Reshaping a minibinder against ribonuclease H

The target, a bacterial ribonuclease H: MNDTQLMVFTDGGCSGNPGPGGWAYLIVCESRGIIDEKWGAEQLTTNNRMELSAAVEALEAVLVDPSLRTVAITLYTDSQYVQKGITSWIHGWKRNGWKTSNKEPVKNQDLWQKLDQLANTLQVEWRWVKGHAGHEYNERVDRLTQEAIASLCNRIDRPC

The starting design, a 63-residue minibinder: VLDLEEPFAGSGRAFARYELRRLIRAYRRGELTRAEFRRLYARLVERVEANAREEEADIRAAQ

The predicted pose of the binder on its target:
Amino acid sequence: MNDTQLMVFTDGGCSGNPGPGGWAYLIVCESRGIIDEKWGAEQLTTNNRMELSAAVEALEAVLVDPSLRTVAITLYTDSQYVQKGITSWIHGWKRNGWKTSNKEPVKNQDLWQKLDQLANTLQVEWRWVKGHAGHEYNERVDRLTQEAIASLCNRIDRPC
Amino acid sequence: VLDLEEPFAGSGRAFARYELRRLIRAYRRGELTRAEFRRLYARLVERVEANAREEEADIRAAQ
């Protein structure tokens, strides 16, 4: 890879909390445009798990590709949960054994621990974006997330 | 002209935009009356608002 930067766009959504949900990502480089895109779906999940899953899956895809893993990444998310968690809250969680201020276990620790490991291995700048602001890549990743949810809703016994 | 998509422009709204597309299609095919469409649309907006409140509560609980 000759590019100096990757752009990663992520999205997640869920019909209930909990309920059927989906996630998607795009990996984009300036010289080639979209070089990877993927989506997944889960029957019983939450909005926050799907947003986390999108980021984890995207960064795992970068990590496993030797041509990408040394390139600086700007990751765009419209999830304040993801952005605030990975840039701020996680430092306290790691010091106190993954407890909230109310001494309750932090939710989604499995995904947070994966994301933390990826963020410490790769060069990631996290950017929060206001949701659905009309950017073409944000709109495309939203469309992929809709496809993920649609894959669950076409089942005879699982209307959305 | 009503902007049917405006309530669904925010973060984490892919499921709602998918459902809205299905409702519009059903209405265009004559499978729903205008009253039925408006009722189902209103319920979809309520679901989106409920999910937003739950997400906000999760953010508060994470701290």
């Amino acid at each position: 890879m000759n590019d100096t930067q990757l752009m990663v766009f992520t999205d997640g959504g869920c019909s209930g909390n909990p309920g059927p949900g989906g996630w998607a990502y795009l990996i984009v480089c300036e010289s080639r445009g979209i070089i990877d895109e993927k989506w997944g779906a889960e029957q019983l999940t939450t909005n926050n798990r799907m947003e986390l899953s999108a980021a984890v899956e995207a960064l795992e895809a970068v990590l496993v590709d030797p041509s990408l893993r040394t390139v600086a990444i700007t990751l765009y998310t419209d999830s304040q949960y993801v952005q605030k968690g990975i840039t701020s809250w996680i430092h306290g969680w790691k010091r106190n054994g993954w407890k909230t201020s109310n001494k309750e276990p932090v939710k989604n620790q499995d995904l947070w621990q994966k994301l933390d490991q990826l963020a410490n291995t790769l060069q990631v700048e996290w950017r929060w974006v206001k949701g659905h602001a009309g950017h073409e890549y944000n709109e495309r990743v939203d469309r992929l997330t809709q496809e993920a949810i649609a894959s669950l809703c076409n089942r005879i016994d699982r209307p959305c | 002209v009503l902007d049917l998509e405006e309530p669904f422009a925010g973060s984490g709204r892919a499921f709602a935009r998918y459902e809205l597309r299905r409702l519009i299609r059903a209405y265009r095919r004559g499978e729903l009356t205008r009253a039925e469409f408006r009722r189902l649309y209103a319920r979809l907006v309520e679901r989106v608002e409920a999910n937003a409140r739950e997400e906000e509560a999760d953010i508060r609980a994470a701290q």

Ribonuclease H cuts the RNA strand of RNA-DNA hybrids. The site ran from the target's Asp142 to Ala150 helix, across a polar stretch including Ser15, Asn17 and Asn48, to the aromatic side chains of Tyr81, Trp89 and Trp93. The binder's first helix lay at the Asp142 end, and its second reached toward the aromatics. Every structure and every effect on binding described here came from computation, with nothing measured in a lab.

Round 1. F15Q was predicted to be damaging, and the starting sequence remained the working design. In the binder's first helix, Phe15 had rested against the target's Cys14, Ser15 and Ile149. With glutamine there, the complex could not be modelled reliably. A polar amide was probably a poor substitute for a hydrophobic ring beside Ile149.

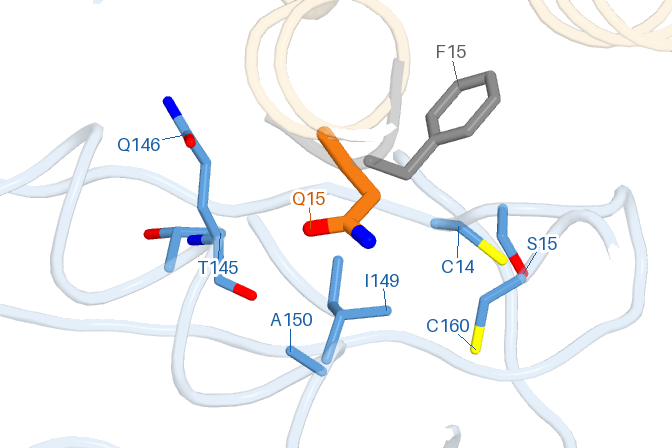
F15Q near the target's Cys14, Ser15 and Ile149, with the old side chain in gray, the new one in orange and target residues in blue. Throughout, dashed lines are the polar contacts of just the one model drawn; the text goes by what most predictions agree on, which may be fewer bonds.

Round 2. F15Y/E55N/I59P was expected to hurt badly and was dropped. The binder's Glu55 had only grazed the target's Asn47 and Asn48, but Phe15 and Ile59 both made hydrophobic contacts, the latter with the target's Tyr81 and Trp89. No dependable binding arrangement emerged. Proline may have distorted the second helix, though the other mutations could also have contributed.

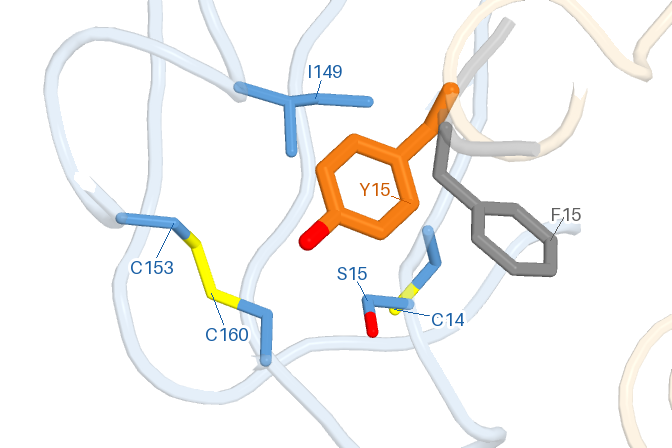
F15Y with the target's Cys14, Ser15, Ile149, Cys153 and Cys160.

Round 3. F15I/E19L/I59F gave what was expected to be a weaker binder, so it was set aside. It replaced the side chains touching the target's Ile149, Cys160 and Tyr81, respectively, and left the binder's placement uncertain. All the new residues were hydrophobic, which suggested that shape mattered as well as greasiness.

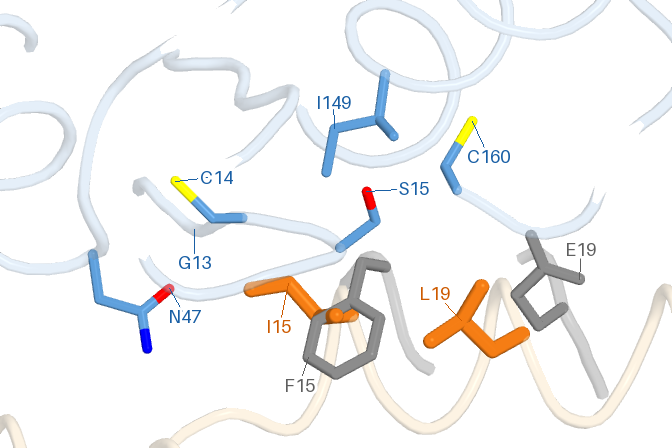
F15I/E19L with the target's Cys14, Ser15, Ile149 and Cys160.

Round 4. I59L was predicted to be tolerated, with no real gain, and isoleucine stayed. Leucine preserved the contacts with the target's Tyr81 and Trp89 and also reached its Gln80, while the binder's Asp58 lost a salt bridge to the target's Lys107. Either aliphatic isomer apparently suited this aromatic patch.

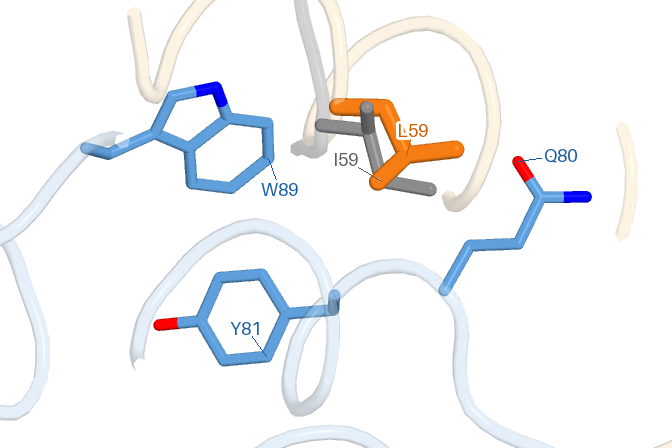
I59L with the target's Gln80, Tyr81 and Trp89.

Round 5. A61P was predicted to be severely damaging and was discarded. The binder's Ala61 had hardly met the target's Thr100, so there was little direct contact to lose, yet the variant could not be placed with confidence. Proline lacks a backbone amide hydrogen and probably disturbed the end of the second helix, where neighboring residues met the target's Trp89 and Trp93.

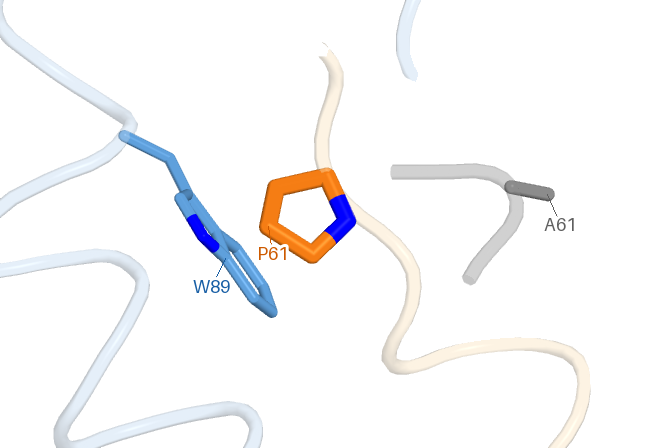
A61P laid onto the earlier design's pose, beside the target's Trp89.

Round 6. E19Q was expected to make little difference and was not adopted. The binder's Glu19 had touched the target's Cys160, whereas glutamine found no lasting partner. Nearby, the binder's Phe15 traded the target's Cys14 for Ala150 and Cys153, and the binder's Tyr18 let go of Cys153. Neither the charge at position 19 nor its contact seemed essential.

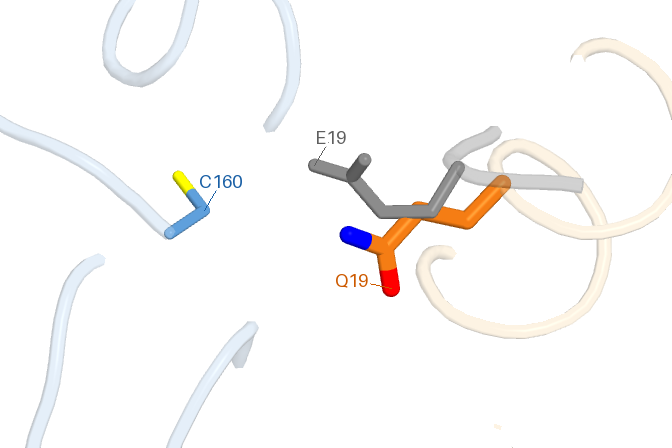
E19Q with the target's Cys160.

Round 7. A9Y/E19S/A62F was expected to be a much weaker binder and went no further. The binder's Ala9 had skimmed the target's His132, and Glu19 had touched its Cys160. Ala62 had sat against the target's Trp89, with a backbone hydrogen bond to its Trp93. The new complex was too uncertain to interpret. Crowding by phenylalanine at 62 was plausible but was not tested separately.

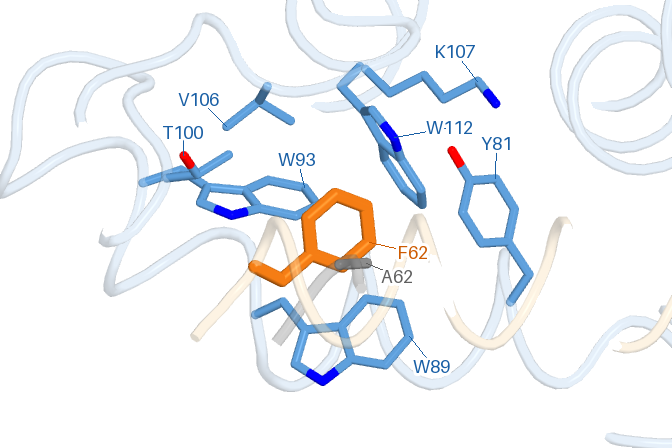
A62F among the target's Tyr81, Trp89, Trp93 and Trp112.

Round 8. A9Q/R13L/A61Y was predicted to be advantageous and became the working design. Where alanine had offered almost nothing, the binder's Tyr61 lay against the target's Thr100, Glu104 and Lys107 and hydrogen-bonded to the backbone of its Pro105. Tyrosine suits such a loop, offering a ring for the carbon portions of polar side chains and a hydroxyl for the backbone. The binder's Gln9 gained a hydrogen bond to the target's His132, while position 13 had no steady partner before or after. The binder's Asp58 lost its salt bridge to Lys107. Tyr61 looked the likeliest contributor, but the mutations were only assessed together.

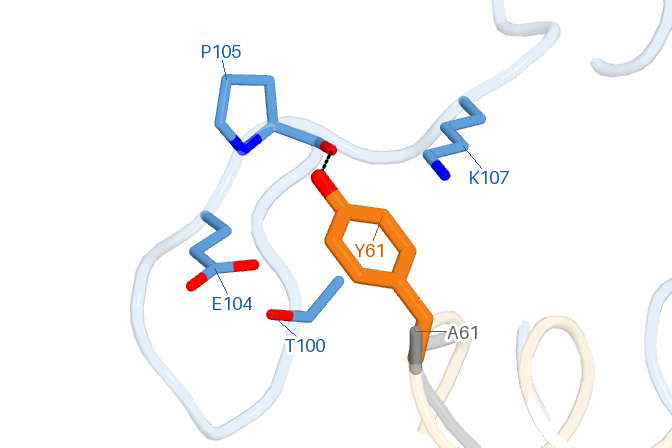
A61Y with the target's Thr100, Glu104, Pro105 and Lys107.

Round 9. With F15K/R22I/Q63A, the predicted damage was large, and the working design stood. Lysine put a charge where the binder's Phe15 had covered the target's Ile149 and its neighbors. Alanine removed the Gln63 side chain that had leaned on the target's Trp89, while the binder's Arg22 had merely brushed the target's Pro159. No credible complex resulted, and the changes at 15 and 63 were both reasonable suspects.

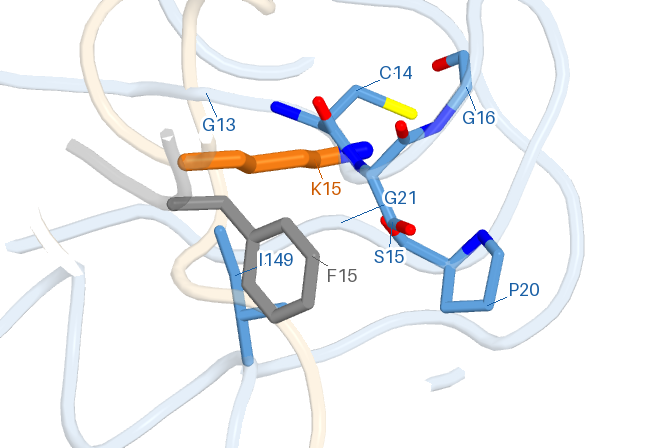
F15K laid onto the earlier design's pose, near the target's Cys14, Ser15 and Ile149.

Round 10. A14T/R21Q/R47N was expected to hurt considerably and was rejected. The binder's Ala14 had nestled against the target's Thr145. Arg21 had hydrogen-bonded to the target's Gln146, despite the like charge of its Arg143 nearby, and Arg47 had scarcely reached its Ser15. The variant had no well-defined placement. Threonine, branched and less comfortable in helices, may have fitted poorly at 14, but the cause remained unresolved.

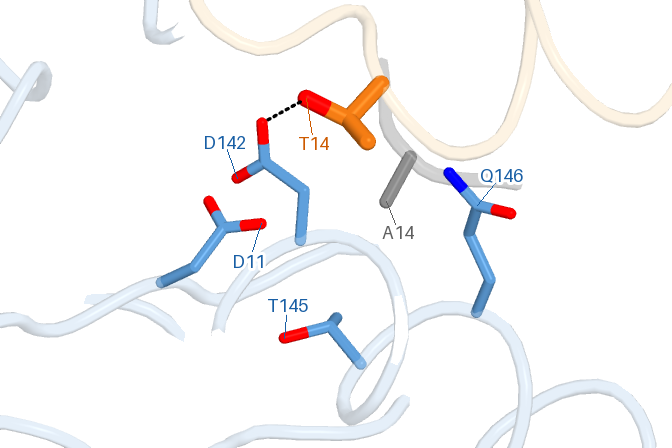
A14T with the target's Asp11, Asp142, Thr145 and Gln146.

Round 11. E54Y was expected to help, and it joined the working design. The binder's Glu54 had hydrogen-bonded to the target's Asn17, whereas tyrosine spread across Asn17, Pro18 and Thr46. Aromatic rings sit well against proline, and the broader contact probably outweighed the lost bond. Elsewhere, the binder's Ser11 gained a hydrogen bond to the target's Glu51, and its Phe15 and Asn51 settled against the target's Ala150 and Asn17, respectively. The binder's Arg21 was no longer close to the target's Arg143, and Gln9 lost its bond to the target's His132. This time the predicted gain could be traced to a single mutation.

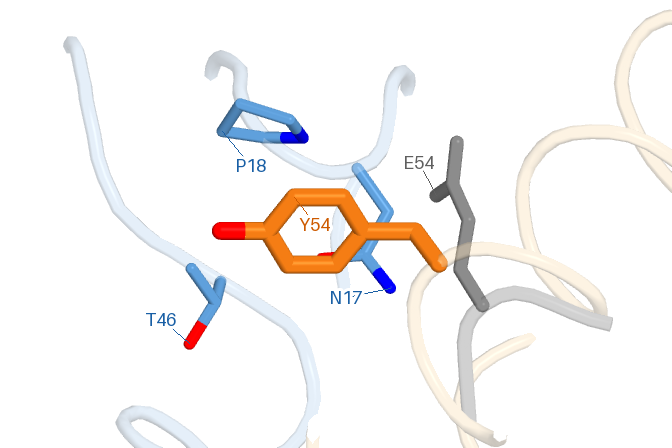
E54Y with the target's Asn17, Pro18 and Thr46.

Round 12. Q9E/F15A/Y18E was predicted to be highly damaging and was not kept. The binder's Phe15 and Tyr18 had together covered the target's Gln146, Ile149 and Ala150, and neither replacement held a consistent contact. The binder moved to a different pose, in which Glu9 formed a salt bridge with the target's Arg49 and a backbone hydrogen bond with its Asn108, but lay near its negatively charged Asp110. Removing both rings probably cost the first helix its grip.

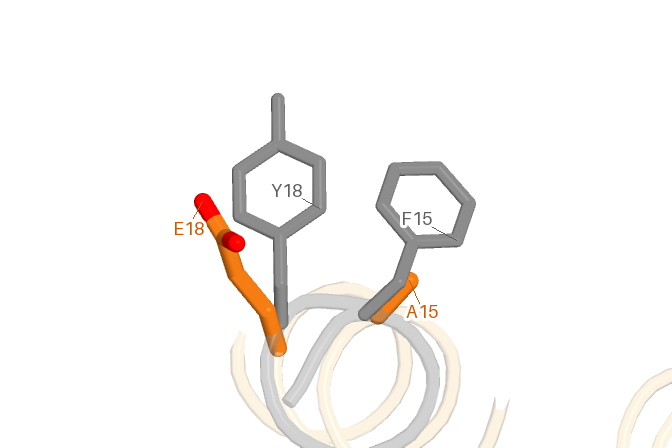
F15A/Y18E with the old binder laid onto the new pose, where no target residue is close enough to be drawn.

Round 13. F15M/N51S/D58E yielded what was expected to be a stronger binder, and all three mutations were carried forward. The binder's Met15 retained the target's Ser15, Ile149 and Ala150, adding Gln146 and giving up Cys153 and Cys160. Its flexible, hydrophobic chain may have adapted well to that surface. The binder's Ser51 preserved asparagine's hydrogen bonds to the target's Asn17 and Asn47 with less bulk. The longer Glu58 still bonded to the target's Asn48 and now touched its Thr46, but lacked the Lys107 salt bridge that Asp58 had by then recovered. The binder's Ala14 also met the target's Asp142, while Ser11 lost a hydrogen bond to its Asp78. No single mutation could be credited.

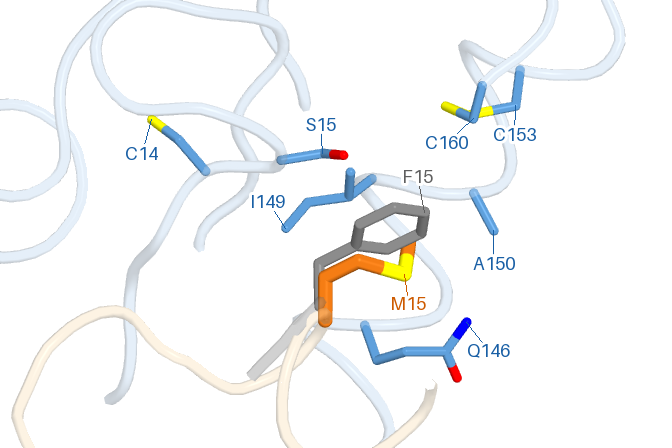
F15M with the target's Ser15, Gln146, Ile149 and Ala150.

Round 14. Y18D/S51Y/Y61K was expected to hurt a great deal, leaving the working design unchanged. It removed the binder's rings from the target's Gln146 and from its Thr100 to Lys107 loop, and put a bulky one where serine had bonded to the target's Asn17 and Asn47. The modelling gave no trustworthy complex. Lost ring contacts, crowding at 51 or repulsion between the new lysine and the target's Lys107 could each have played a part.

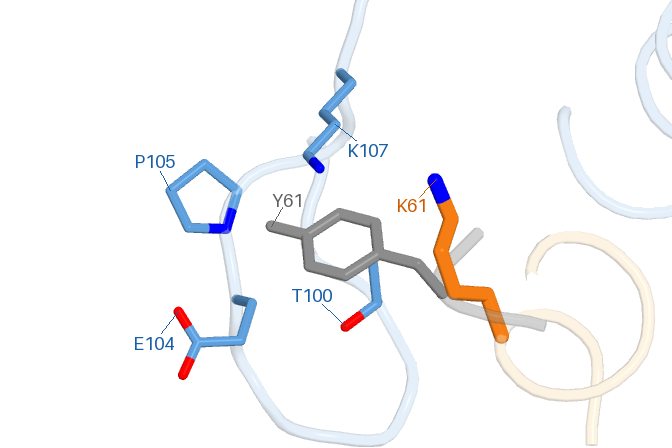
Y61K laid onto the earlier design's pose, with the target's Thr100, Glu104, Pro105 and Lys107.

Round 15. For S11Y the prediction was a weaker binder, so serine was retained. In this binder loop, Ser11 had touched the target's Asp78, and tyrosine extended that to its Glu51, Ser79 and Gln80. The binder's Ser51 and Glu55 also gained contacts, but its Glu58 came off the target's Thr46 and its Ile59 off the target's Tyr81. Those losses, or the cost of covering acidic groups with a ring, may have outweighed the added surface.

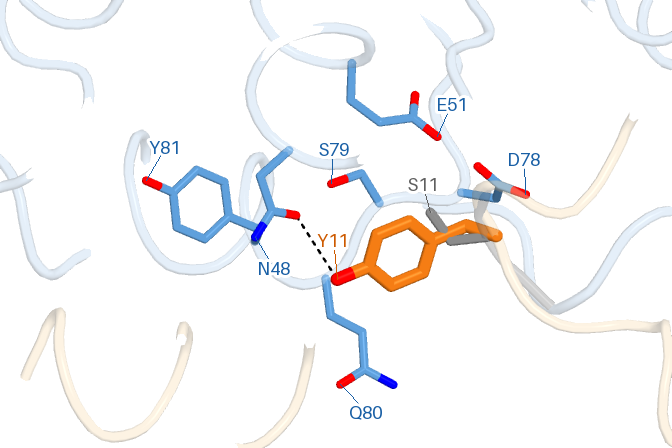
S11Y with the target's Glu51, Asp78, Ser79 and Gln80.

Round 16. M15I/S51F/I59Y was predicted to be very damaging and was abandoned. A branched residue replaced the methionine beside the target's Ile149, phenylalanine removed the hydroxyl near its Asn47, and tyrosine added bulk against its Tyr81 and Trp89. The binder's position became unclear. As in round 3, isoleucine at 15 came with an aromatic at 59, so their effects could not be separated.

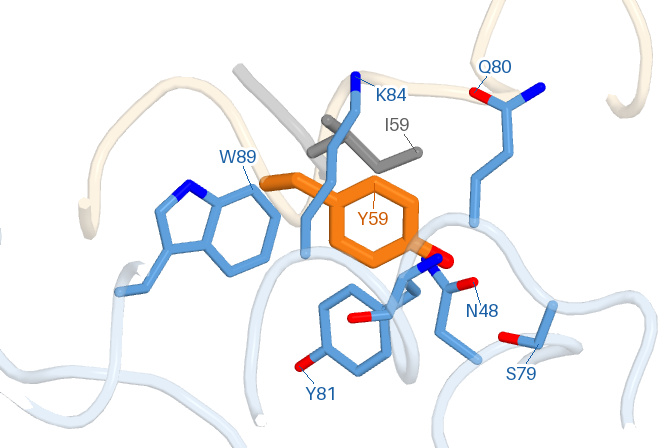
I59Y laid onto the earlier design's pose, near the target's Gln80, Tyr81, Lys84 and Trp89.

Round 17. G12I/R17Y/E58M was expected to be a far weaker binder and was passed over. The binder's Gly12 had made a backbone hydrogen bond to the target's Glu51, Arg17 a salt bridge to its Asp142, and Glu58 a hydrogen bond to its Asn48. No convincing arrangement was found for the variant. Tyrosine could not supply arginine's charge, methionine is a poor hydrogen-bond partner, and isoleucine may have restricted the loop.

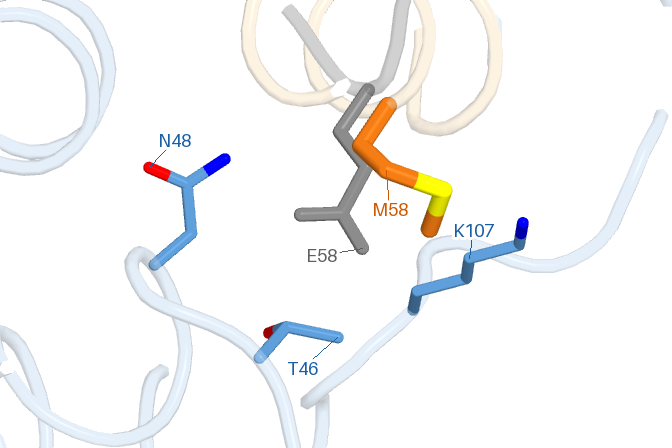
E58M laid onto the earlier design's pose, with the target's Thr46, Asn48 and Lys107.

Round 18. Heavy damage was predicted for S51H/E55Q/E58D, which was not taken up. The original residues had formed a hydrogen-bond network with the target's Asn17, Asn47 and Asn48, and the variant could not be positioned reliably. Aspartate at 58 had been accommodated in earlier designs, which pointed toward histidine's bulk at 51 or the lost charge at 55, without settling the matter.

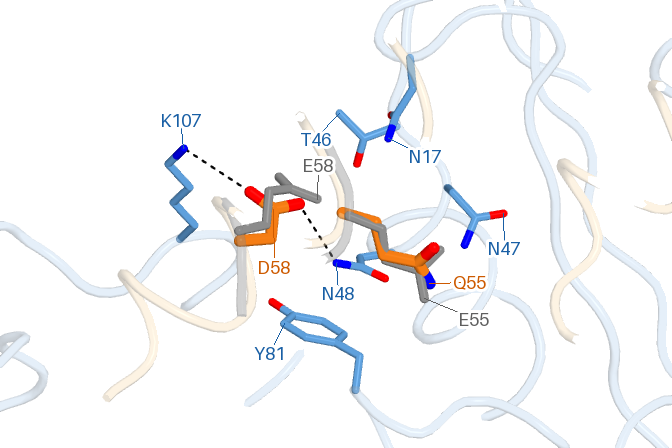
E55Q/E58D with the target's Asn17, Thr46, Asn47, Asn48 and Lys107.

Round 19. A62L was expected to hurt severely, and alanine stayed. The binder's Ala62 had been tucked against the target's Trp89 and Trp93, with its backbone hydrogen-bonded to the latter. Leucine alone was enough to leave the complex without a dependable model. Together with the phenylalanine in round 7, this suggested a space too tight for a large side chain, however hydrophobic.

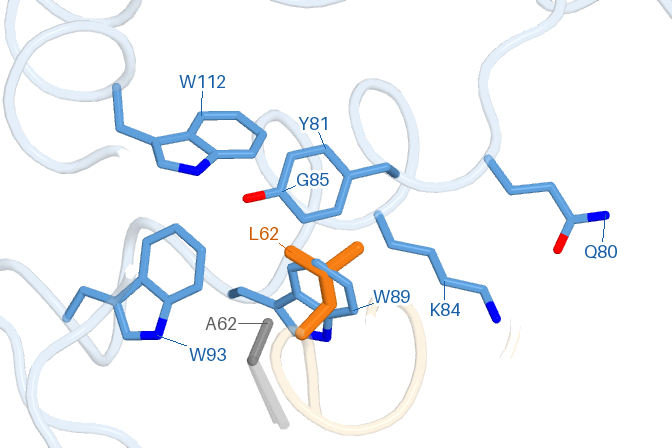
A62L laid onto the earlier design's pose, among the target's Tyr81, Lys84, Trp89 and Trp93.

The best design overall came from round 13 and carried A9Q/R13L/F15M/N51S/E54Y/D58E/A61Y. It was expected to be a much stronger binder than the starting design, and its interface was modelled with confidence.

Its sequence: VLDLEEPFQGSGLAMARYELRRLIRAYRRGELTRAEFRRLYARLVERVEASARYEEAEIRYAQ

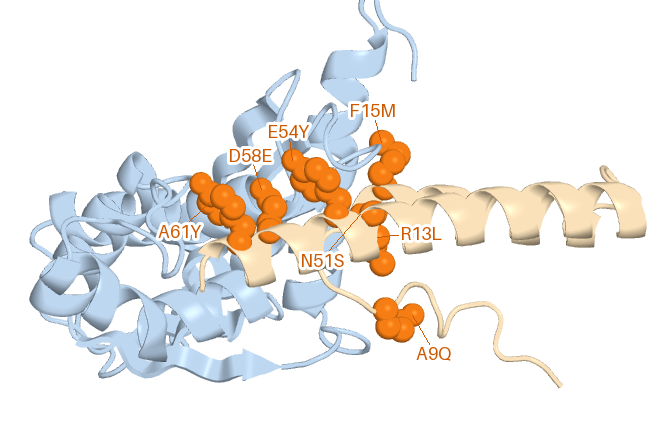
The whole final complex, with the target in pale blue, the binder in pale orange and the side chains that differ from the start as orange spheres.

At the binder's first helix, the predictions favored methionine or phenylalanine at 15 against the target's Ile149, with Ala14 and Tyr18 along the same target helix and Arg17 paired with its Asp142. In the preceding loop, they favored small residues, with Ser11 beside the target's Asp78 and Gly12 bonding to its Glu51.

In the binder's second helix, they favored a compact polar residue at 51 and glutamates at 55 and 58, facing the target's Asn17, Asn47 and Asn48. Tyrosine suited 54, over the target's Pro18, and 61, against its Thr100 to Lys107 loop. The target's aromatic patch was best matched by isoleucine or leucine at 59 and alanine at 62, with the binder's Gln63 against Trp89 and bonded to the target's Ser101.

The clearest things to avoid, each predicted to hurt on its own, were glutamine at 15, tyrosine at 11, proline at 61 and leucine at 62. Rings at 51 or 59 and the removal of Tyr18 also fared poorly, though only in combination with other mutations. Overall, the predictions favored added bulk where a ring could lie across an open target loop, and small side chains where the fit was already close.